Side chain replacements in a minibinder against peptidylprolyl isomerase

The target is peptidylprolyl isomerase, with this sequence: MTTEAGTIEILLDPVRAPVTVANFMRYVDAGQYNGGVFHRTVTMDNQPNNDVKIEVIQGAVNPDYRDDSYPPNSGFDPIPLERTSTTGLKHVDGAISMARMGPDTATSGFFFCIGDQPELDFGGKRNPDGQGFAAFGRVTRGMDVIRKIQMSPRENQRLMPPVVITKVERKTR

The starting binder, our first reference, is: MEYPTEEDYKEFVRIRRLLEAGDYGEALRLLKRFIAEHGLSEHIQELLRKAERAFEAGDDAEFARVGQLVIDDINNVLFEQP

In silico complex, binder last:
Amino acid sequence: MTTEAGTIEILLDPVRAPVTVANFMRYVDAGQYNGGVFHRTVTMDNQPNNDVKIEVIQGAVNPDYRDDSYPPNSGFDPIPLERTSTTGLKHVDGAISMARMGPDTATSGFFFCIGDQPELDFGGKRNPDGQGFAAFGRVTRGMDVIRKIQMSPRENQRLMPPVVITKVERKTR
Amino acid sequence: MEYPTEEDYKEFVRIRRLLEAGDYGEALRLLKRFIAEHGLSEHIQELLRKAERAFEAGDDAEFARVGQLVIDDINNVLFEQP
Repeated sequence: MTTEAGTIEILLDPVRAPVTVANFMRYVDAGQYNGGVFHRTVTMDNQPNNDVKIEVIQGAVNPDYRDDSYPPNSGFDPIPLERTSTTGLKHVDGAISMARMGPDTATSGFFFCIGDQPELDFGGKRNPDGQGFAAFGRVTRGMDVIRKIQMSPRENQRLMPPVVITKVERKTR
Repeated sequence: MEYPTEEDYKEFVRIRRLLEAGDYGEALRLLKRFIAEHGLSEHIQELLRKAERAFEAGDDAEFARVGQLVIDDINNVLFEQP
């Protein structure tokens, strides 16, 4: 993942989270994250709507691909929630995970954890449904880039300007 | 639990588009109704009151700015969590 703030390398776990990884890679392979954005930053001091605090940055597909479908998406069907209790993939520092509305509504929105975020795991208290979020990989390089994006200029949780995702691609070796 | 319906999302999108189009009076009217119907946090209600004061003062730039913050908070709480 190449951004205006630098490069982020991610190791995905298709063995433990096969549905979530396949879905994320579907958007990657369709080129939909190319020209996408980090639009939201969550710090310990900007969450007045939530008593249970987290730290993440949230990214989205290129705005040209978004439509007004329910749940929010850009042309691919939502996926079932692969819960951390089943996968064993916890929301540790540098975890990548899927944004959602209800449990089985994830599409293209994703986030990175900054520090360990156990309240995002199954049984965690961030969401009132207690179902958690589907972590599906971990940052291997570029946590400094992620922390830089978190502290970028913002109003409330809105990154201003949003930080552009130039390209997301499979790393060939 | 109680997740937003497809009709709730359609109304949210309609409000967002009115704000984008500069139809601030209608955007405010629908936004007030939406927030009341969903029992959203005091912070969101405070932002709504700030947007309303900007509208009453004729401050379109302030209304558009604060209105977008209201939209962002609703989206983050209801539609694109965590």

All the structures and binding outcomes here are computed predictions, and none comes from an experiment.

We begin with Y9P+Q81V, which is predicted to be very harmful. In the binder's first helix, Y9 lies along target residues D68, S69, Y70 and P72. Proline reaches only target Y70 and M101, and may also distort the helix. In the binder's tail, V81 keeps the backbone hydrogen bond to target R100 but loses the bond to N127.

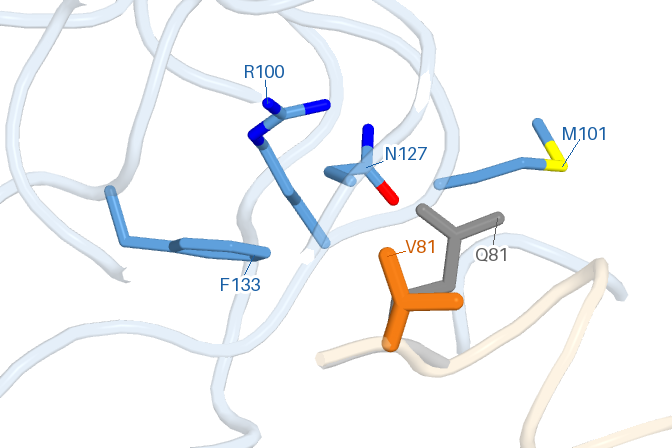
Q81V, with the old side chain in gray, the new one in orange, and target R100, M101, N127 and F133 in blue. Here and below, any dashes link polar atoms that lie close in one sampled model; the discussion ignores those that don't recur across predictions.

The mutant M1K+E80W is less likely to bind, by the model. Binder K1 lets go of target D129. In the tail, W80 spreads over more of the target, including A99, R100 and M101, but gives up the salt bridge to R66 and the backbone hydrogen bond to Q58. The added surface apparently does not repay the losses.

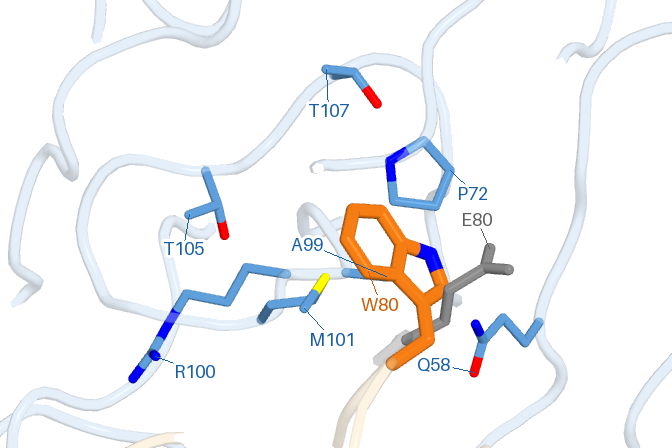
E80W among target Q58, P72, A99, R100 and M101.

P4L+V13K+E80H is expected to hurt badly. Binder K13 gains a salt bridge to target D68, but binder R16 loses its own, so one ion pair merely displaces another. Meanwhile L4 lacks the proline's contact with target M101, and H80 no longer pairs with target R66.

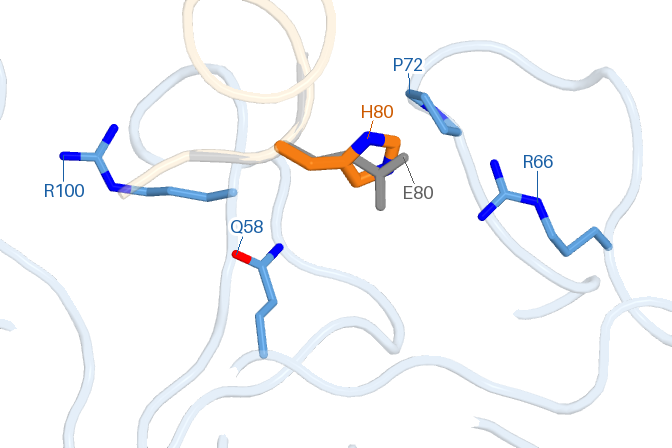
E80H beside target Q58, R66, P72 and R100.

Next comes E2D+T5S, which is predicted to be helpful. Both replacements trim side chains in the binder's opening loop. Before and after, position 2 has no lasting contact and position 5 only grazes target Y70, so the contacts do not explain the gain. This mutant becomes the reference.

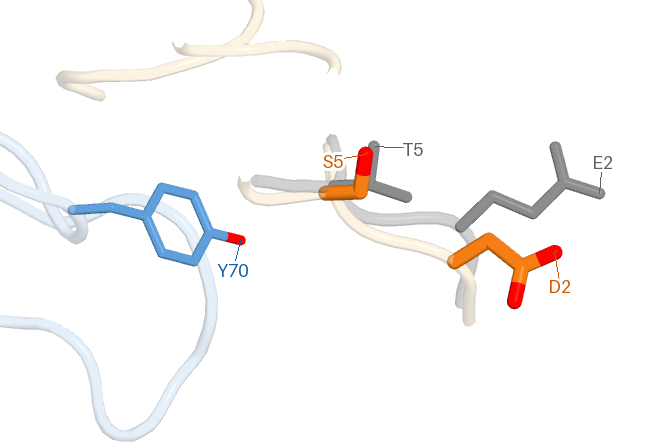
T5S and E2D, shown with target Y70.

With L47K+E62D+Q81T, the design is more likely to bind, by the model. In the binder's third helix, L47 hardly reaches target N156, whereas lysine hydrogen bonds to it. T81 keeps the glutamine's contacts with target R100, N127 and F133, and its hydroxyl adds a bond to the R100 backbone. Next door, binder P82 gains a backbone bond to target R126, while D62 stays off the interface. The new polar contacts plausibly matter, though no replacement is tested alone. All three join the reference.

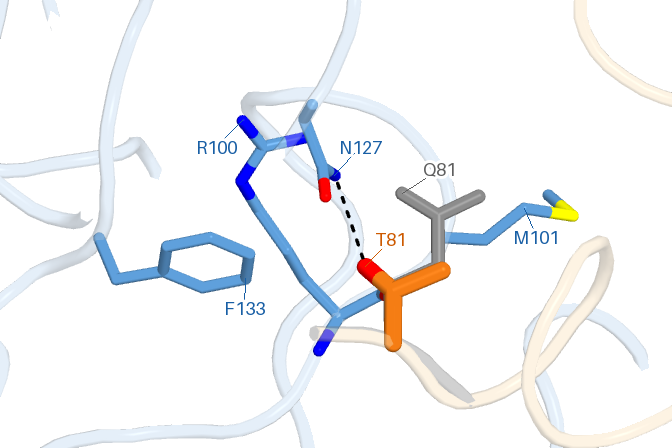
Q81T with target R100, M101, N127 and F133.

P4R+E6Q is predicted to do considerable harm. Both binder positions stay in touch with target Y70, but R4 loses target M101. Nearby, binder M1 parts from target D129 and binder Y3 from target P103, suggesting that the rigid proline helps position this loop.

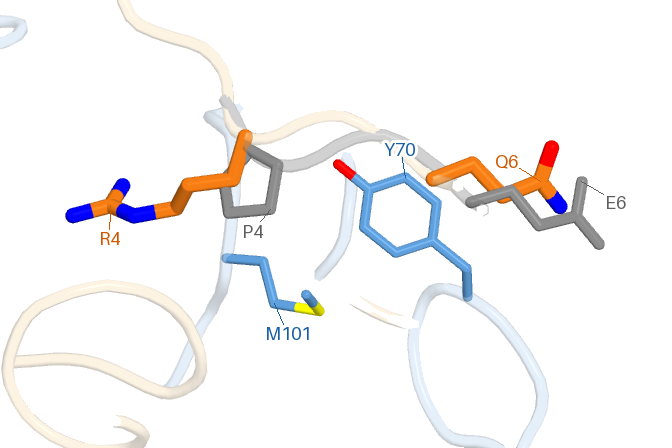
P4R and E6Q near target Y70 and M101.

Now take G22K+T81R+P82V, which is predicted to be harmless, with no clear gain. Binder position 22 has no stable contact either way. R81 keeps the backbone pairing with target R100 but trades N127 and F133 for M101. V82 loses target I54 yet still sits against the hydrophobic F111, L120 and F133, with its backbone bonds intact, which may explain the tolerance. The reference stays as it is.

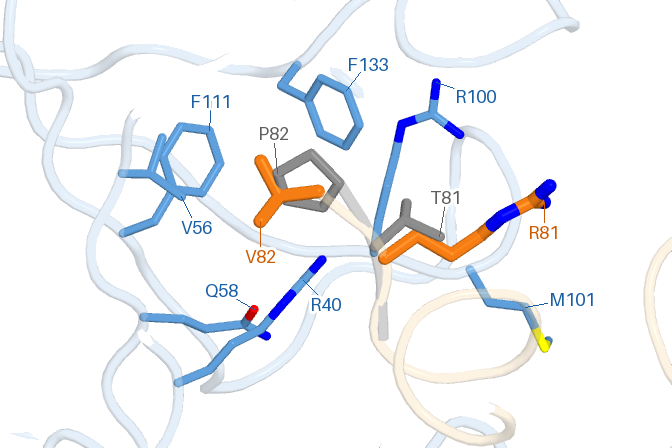
P82V and T81R amid target R40, R100, M101, F111 and F133.

The combination K47L+T81E+P82V is much less likely to bind, by the model. V82 makes the same contacts as in the previous mutant, so suspicion falls on its companions. L47 cannot hydrogen bond to target N156 through its side chain, and E81 loses both target F133 and the threonine's extra bond to the R100 backbone.

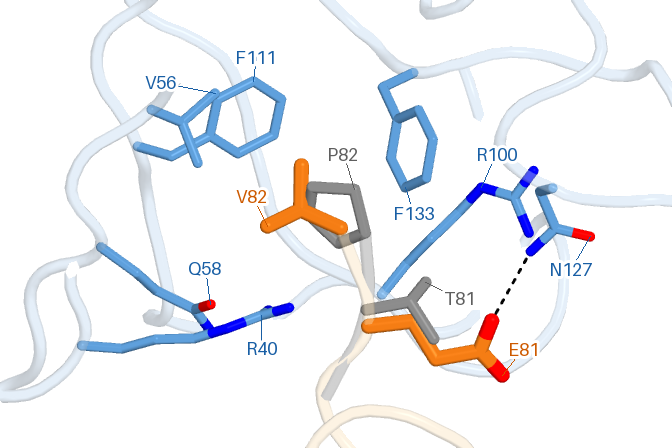
P82V and T81E with target R40, R100, F111, N127 and F133.

P4W+F79W is expected to hurt a great deal. At the end of the binder's fourth helix, W79 rests on target M101, which the phenylalanine only brushes. W4, however, loses that same methionine, and the binder's tail loses hydrogen bonds to target N73 and R126. Reaching M101 from elsewhere seems a poor substitute.

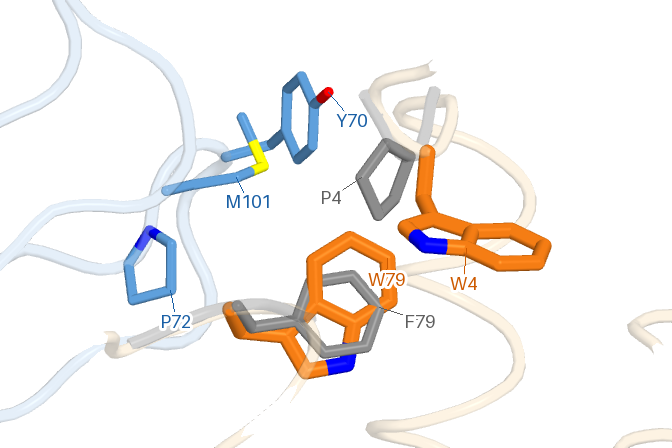
F79W and P4W around target Y70, P72 and M101.

For Y9N+R65P+P82V, the prediction is again very harmful. N9 hydrogen bonds to the backbone of target D68 and S69 but lacks the tyrosine's broad packing. P65 removes a salt bridge to target E155 and probably strains the binder's fourth helix. V82 once more loses target I54, a loss tolerated earlier.

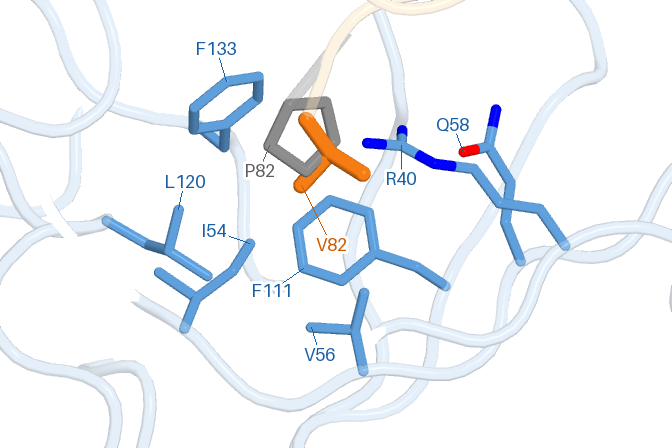
P82V facing target R40, I54, F111, L120 and F133.

S5T+K47M+T81Q is predicted to be harmful. Binder position 5 still only skims target Y70. M47 gives up the hydrogen bond to target N156, Q81 lacks the extra bond to target R100, and binder P82 loses target R126. The bonds gained earlier disappear together, which supports their value without separating their contributions.

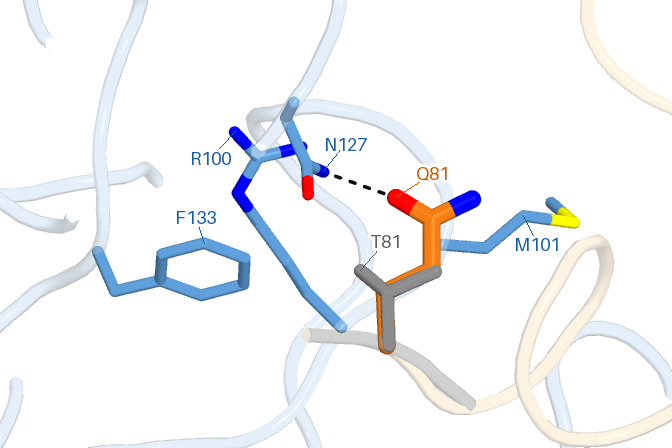
T81Q beside target R100, M101, N127 and F133.

By the model, P4Y+E80S leaves the design far less likely to bind. Y4 keeps its backbone bond to target Y70 but loses M101. S80 can hydrogen bond to target Q58, yet it is short and uncharged, and the glutamate's contacts with target R66, P72 and N73 all vanish.

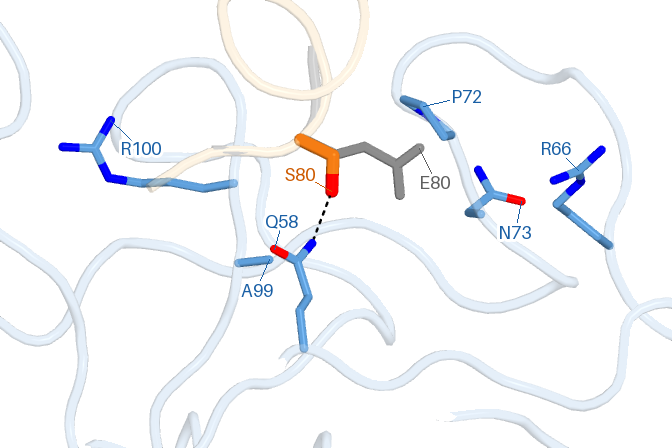
E80S with target Q58, R66, P72 and N73.

We turn to N76R+P82L, which is expected to hurt severely. Binder N76 lies against target R40 and hydrogen bonds to Q157. Arginine loses that bond and brings a positive charge close to R40, where repulsion is likely. At the binder's tip, L82 keeps target I54, F111 and F133 but loses L120.

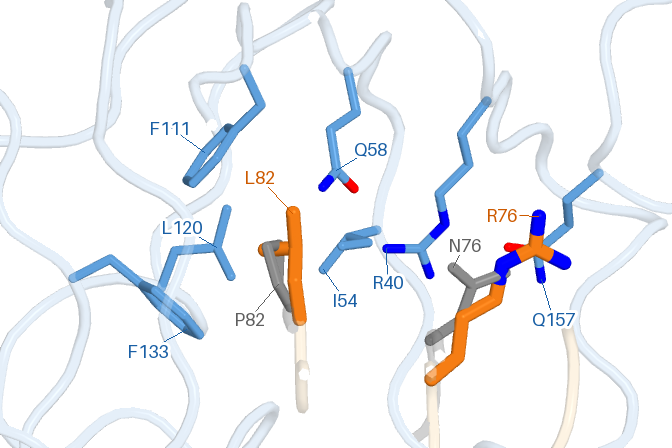
P82L and N76R among target R40, I54, F111, L120, F133 and Q157.

Y9Q+R17D+L69Q is predicted to be strongly harmful. Of the tyrosine's target partners, Q9 retains only Y70, though it picks up M101. D17 reverses a charge and ends a salt bridge to target D68. On the binder's fourth helix, L69 nestles against target E155, N156 and R158, whereas glutamine keeps just a faint contact with N156.

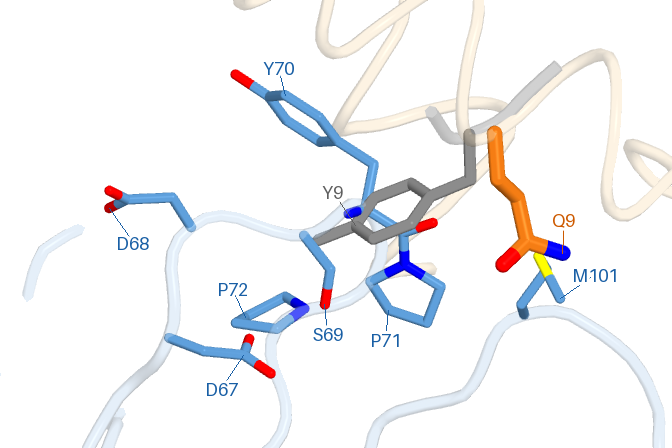
Y9Q alongside target D68, S69, Y70, P72 and M101.

Binding is much less likely with K47R+P82K, according to the model. R47 keeps the charge but not the hydrogen bond to target N156, so charge alone seems insufficient there. K82 finds a hydrogen bond to target Q58, but it loses L120 and places a positive charge near target R40, in largely hydrophobic surroundings that probably suit it poorly.

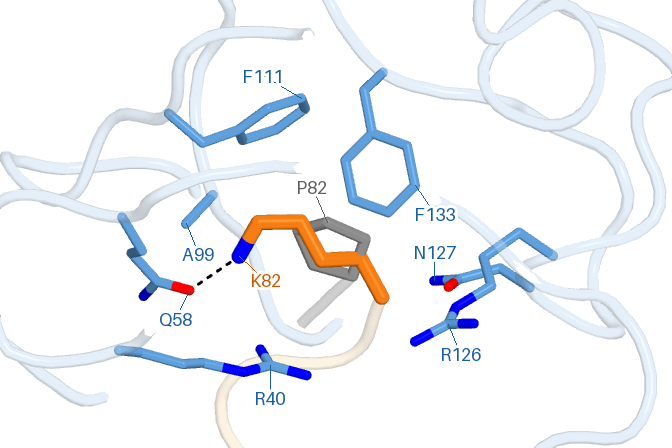
P82K with target R40, Q58, A99, F111 and F133.

Y3N+R16K+E80K is expected to hurt substantially. N3 preserves the hydrogen bond to target D129 but no longer covers P103. K16, although still positive, loses the salt bridge to target D68, perhaps for lack of arginine's reach. K80 reverses the charge that pairs with target R66 and retains only its backbone bond to Q58.

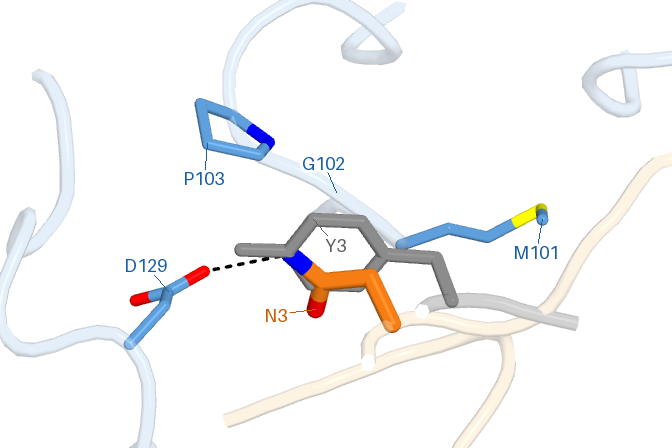
Y3N near target M101, G102, P103 and D129.

The mutant M1L+Q68W is predicted to be harmless, leaving things about level. Leucine touches target P128 and D129 just as methionine does. Binder position 68 stays with target R158, exchanging side chain packing for a hydrogen bond from its backbone. Neither replacement is carried forward.

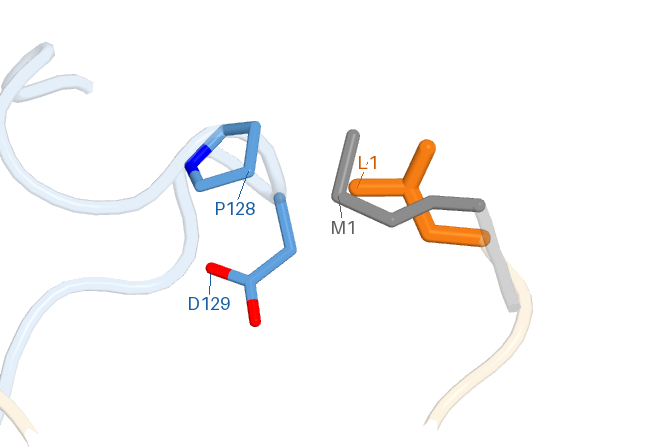
M1L beside target P128 and D129.

E6K+L69R is predicted to be highly harmful. K6 still leans on target Y70. R69 forms a salt bridge with target E155 but abandons N156 and R158, and binder K47 also loses its bond to N156. As with glutamine at position 69, a polar side chain may unsettle this patch, although the charge reversal at position 6 could contribute.

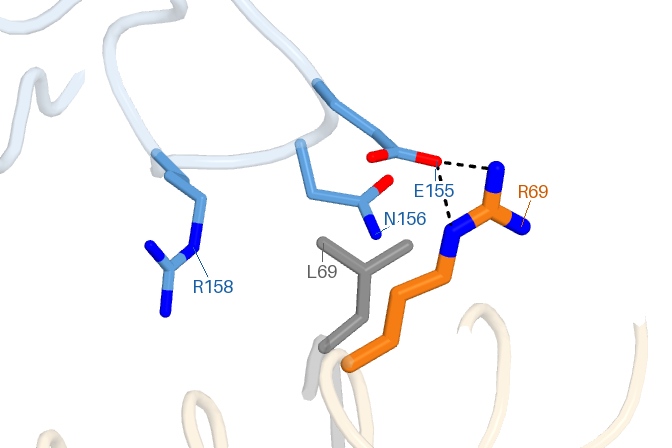
L69R with target E155, N156 and R158.

The best design overall therefore carries E2D+T5S+L47K+E62D+Q81T. By the model, it is far more likely to bind than the starting binder, and its interface is predicted with confidence. Its sequence is: MDYPSEEDYKEFVRIRRLLEAGDYGEALRLLKRFIAEHGLSEHIQEKLRKAERAFEAGDDADFARVGQLVIDDINNVLFETP

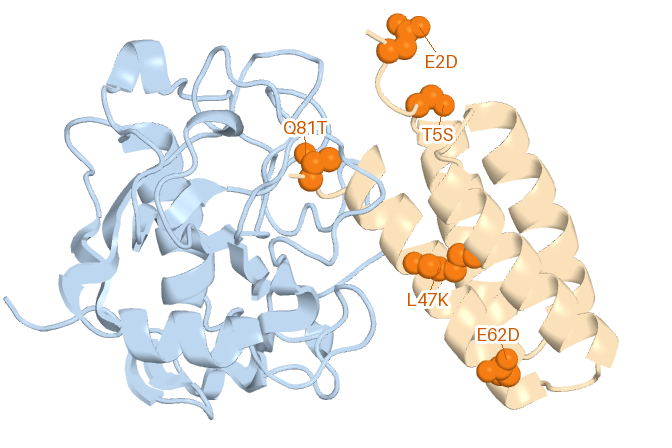
The whole final complex, with the target in pale blue, the binder in pale orange, and side chains that differ from the start as orange spheres.

So what does this target want? Every mutant combines replacements, so these preferences are inferences. In the binder's tail, the predictions favor glutamate at 80 to pair with target R66, and threonine at 81 to hydrogen bond with target R100 and N127. At 82 they favor a compact nonpolar residue against target F111, L120 and F133: proline, with valine tolerated in one combination.

Toward the binder's other end, they favor tyrosines at 3 and 9 to cover the target's loops, proline at 4 against target M101, and arginines at 16 and 17 for target D68. In the later helices, they favor lysine at 47 for target N156, arginine at 65 for target E155, leucine at 69 against both, and a neutral, polar asparagine at 76 for target Q157. Binder positions 1 and 68 appear more forgiving.

The predictions argue against prolines within the binder's helices, positive charges beside target R40, and replacements that buy a new contact by giving up established packing and hydrogen bonds.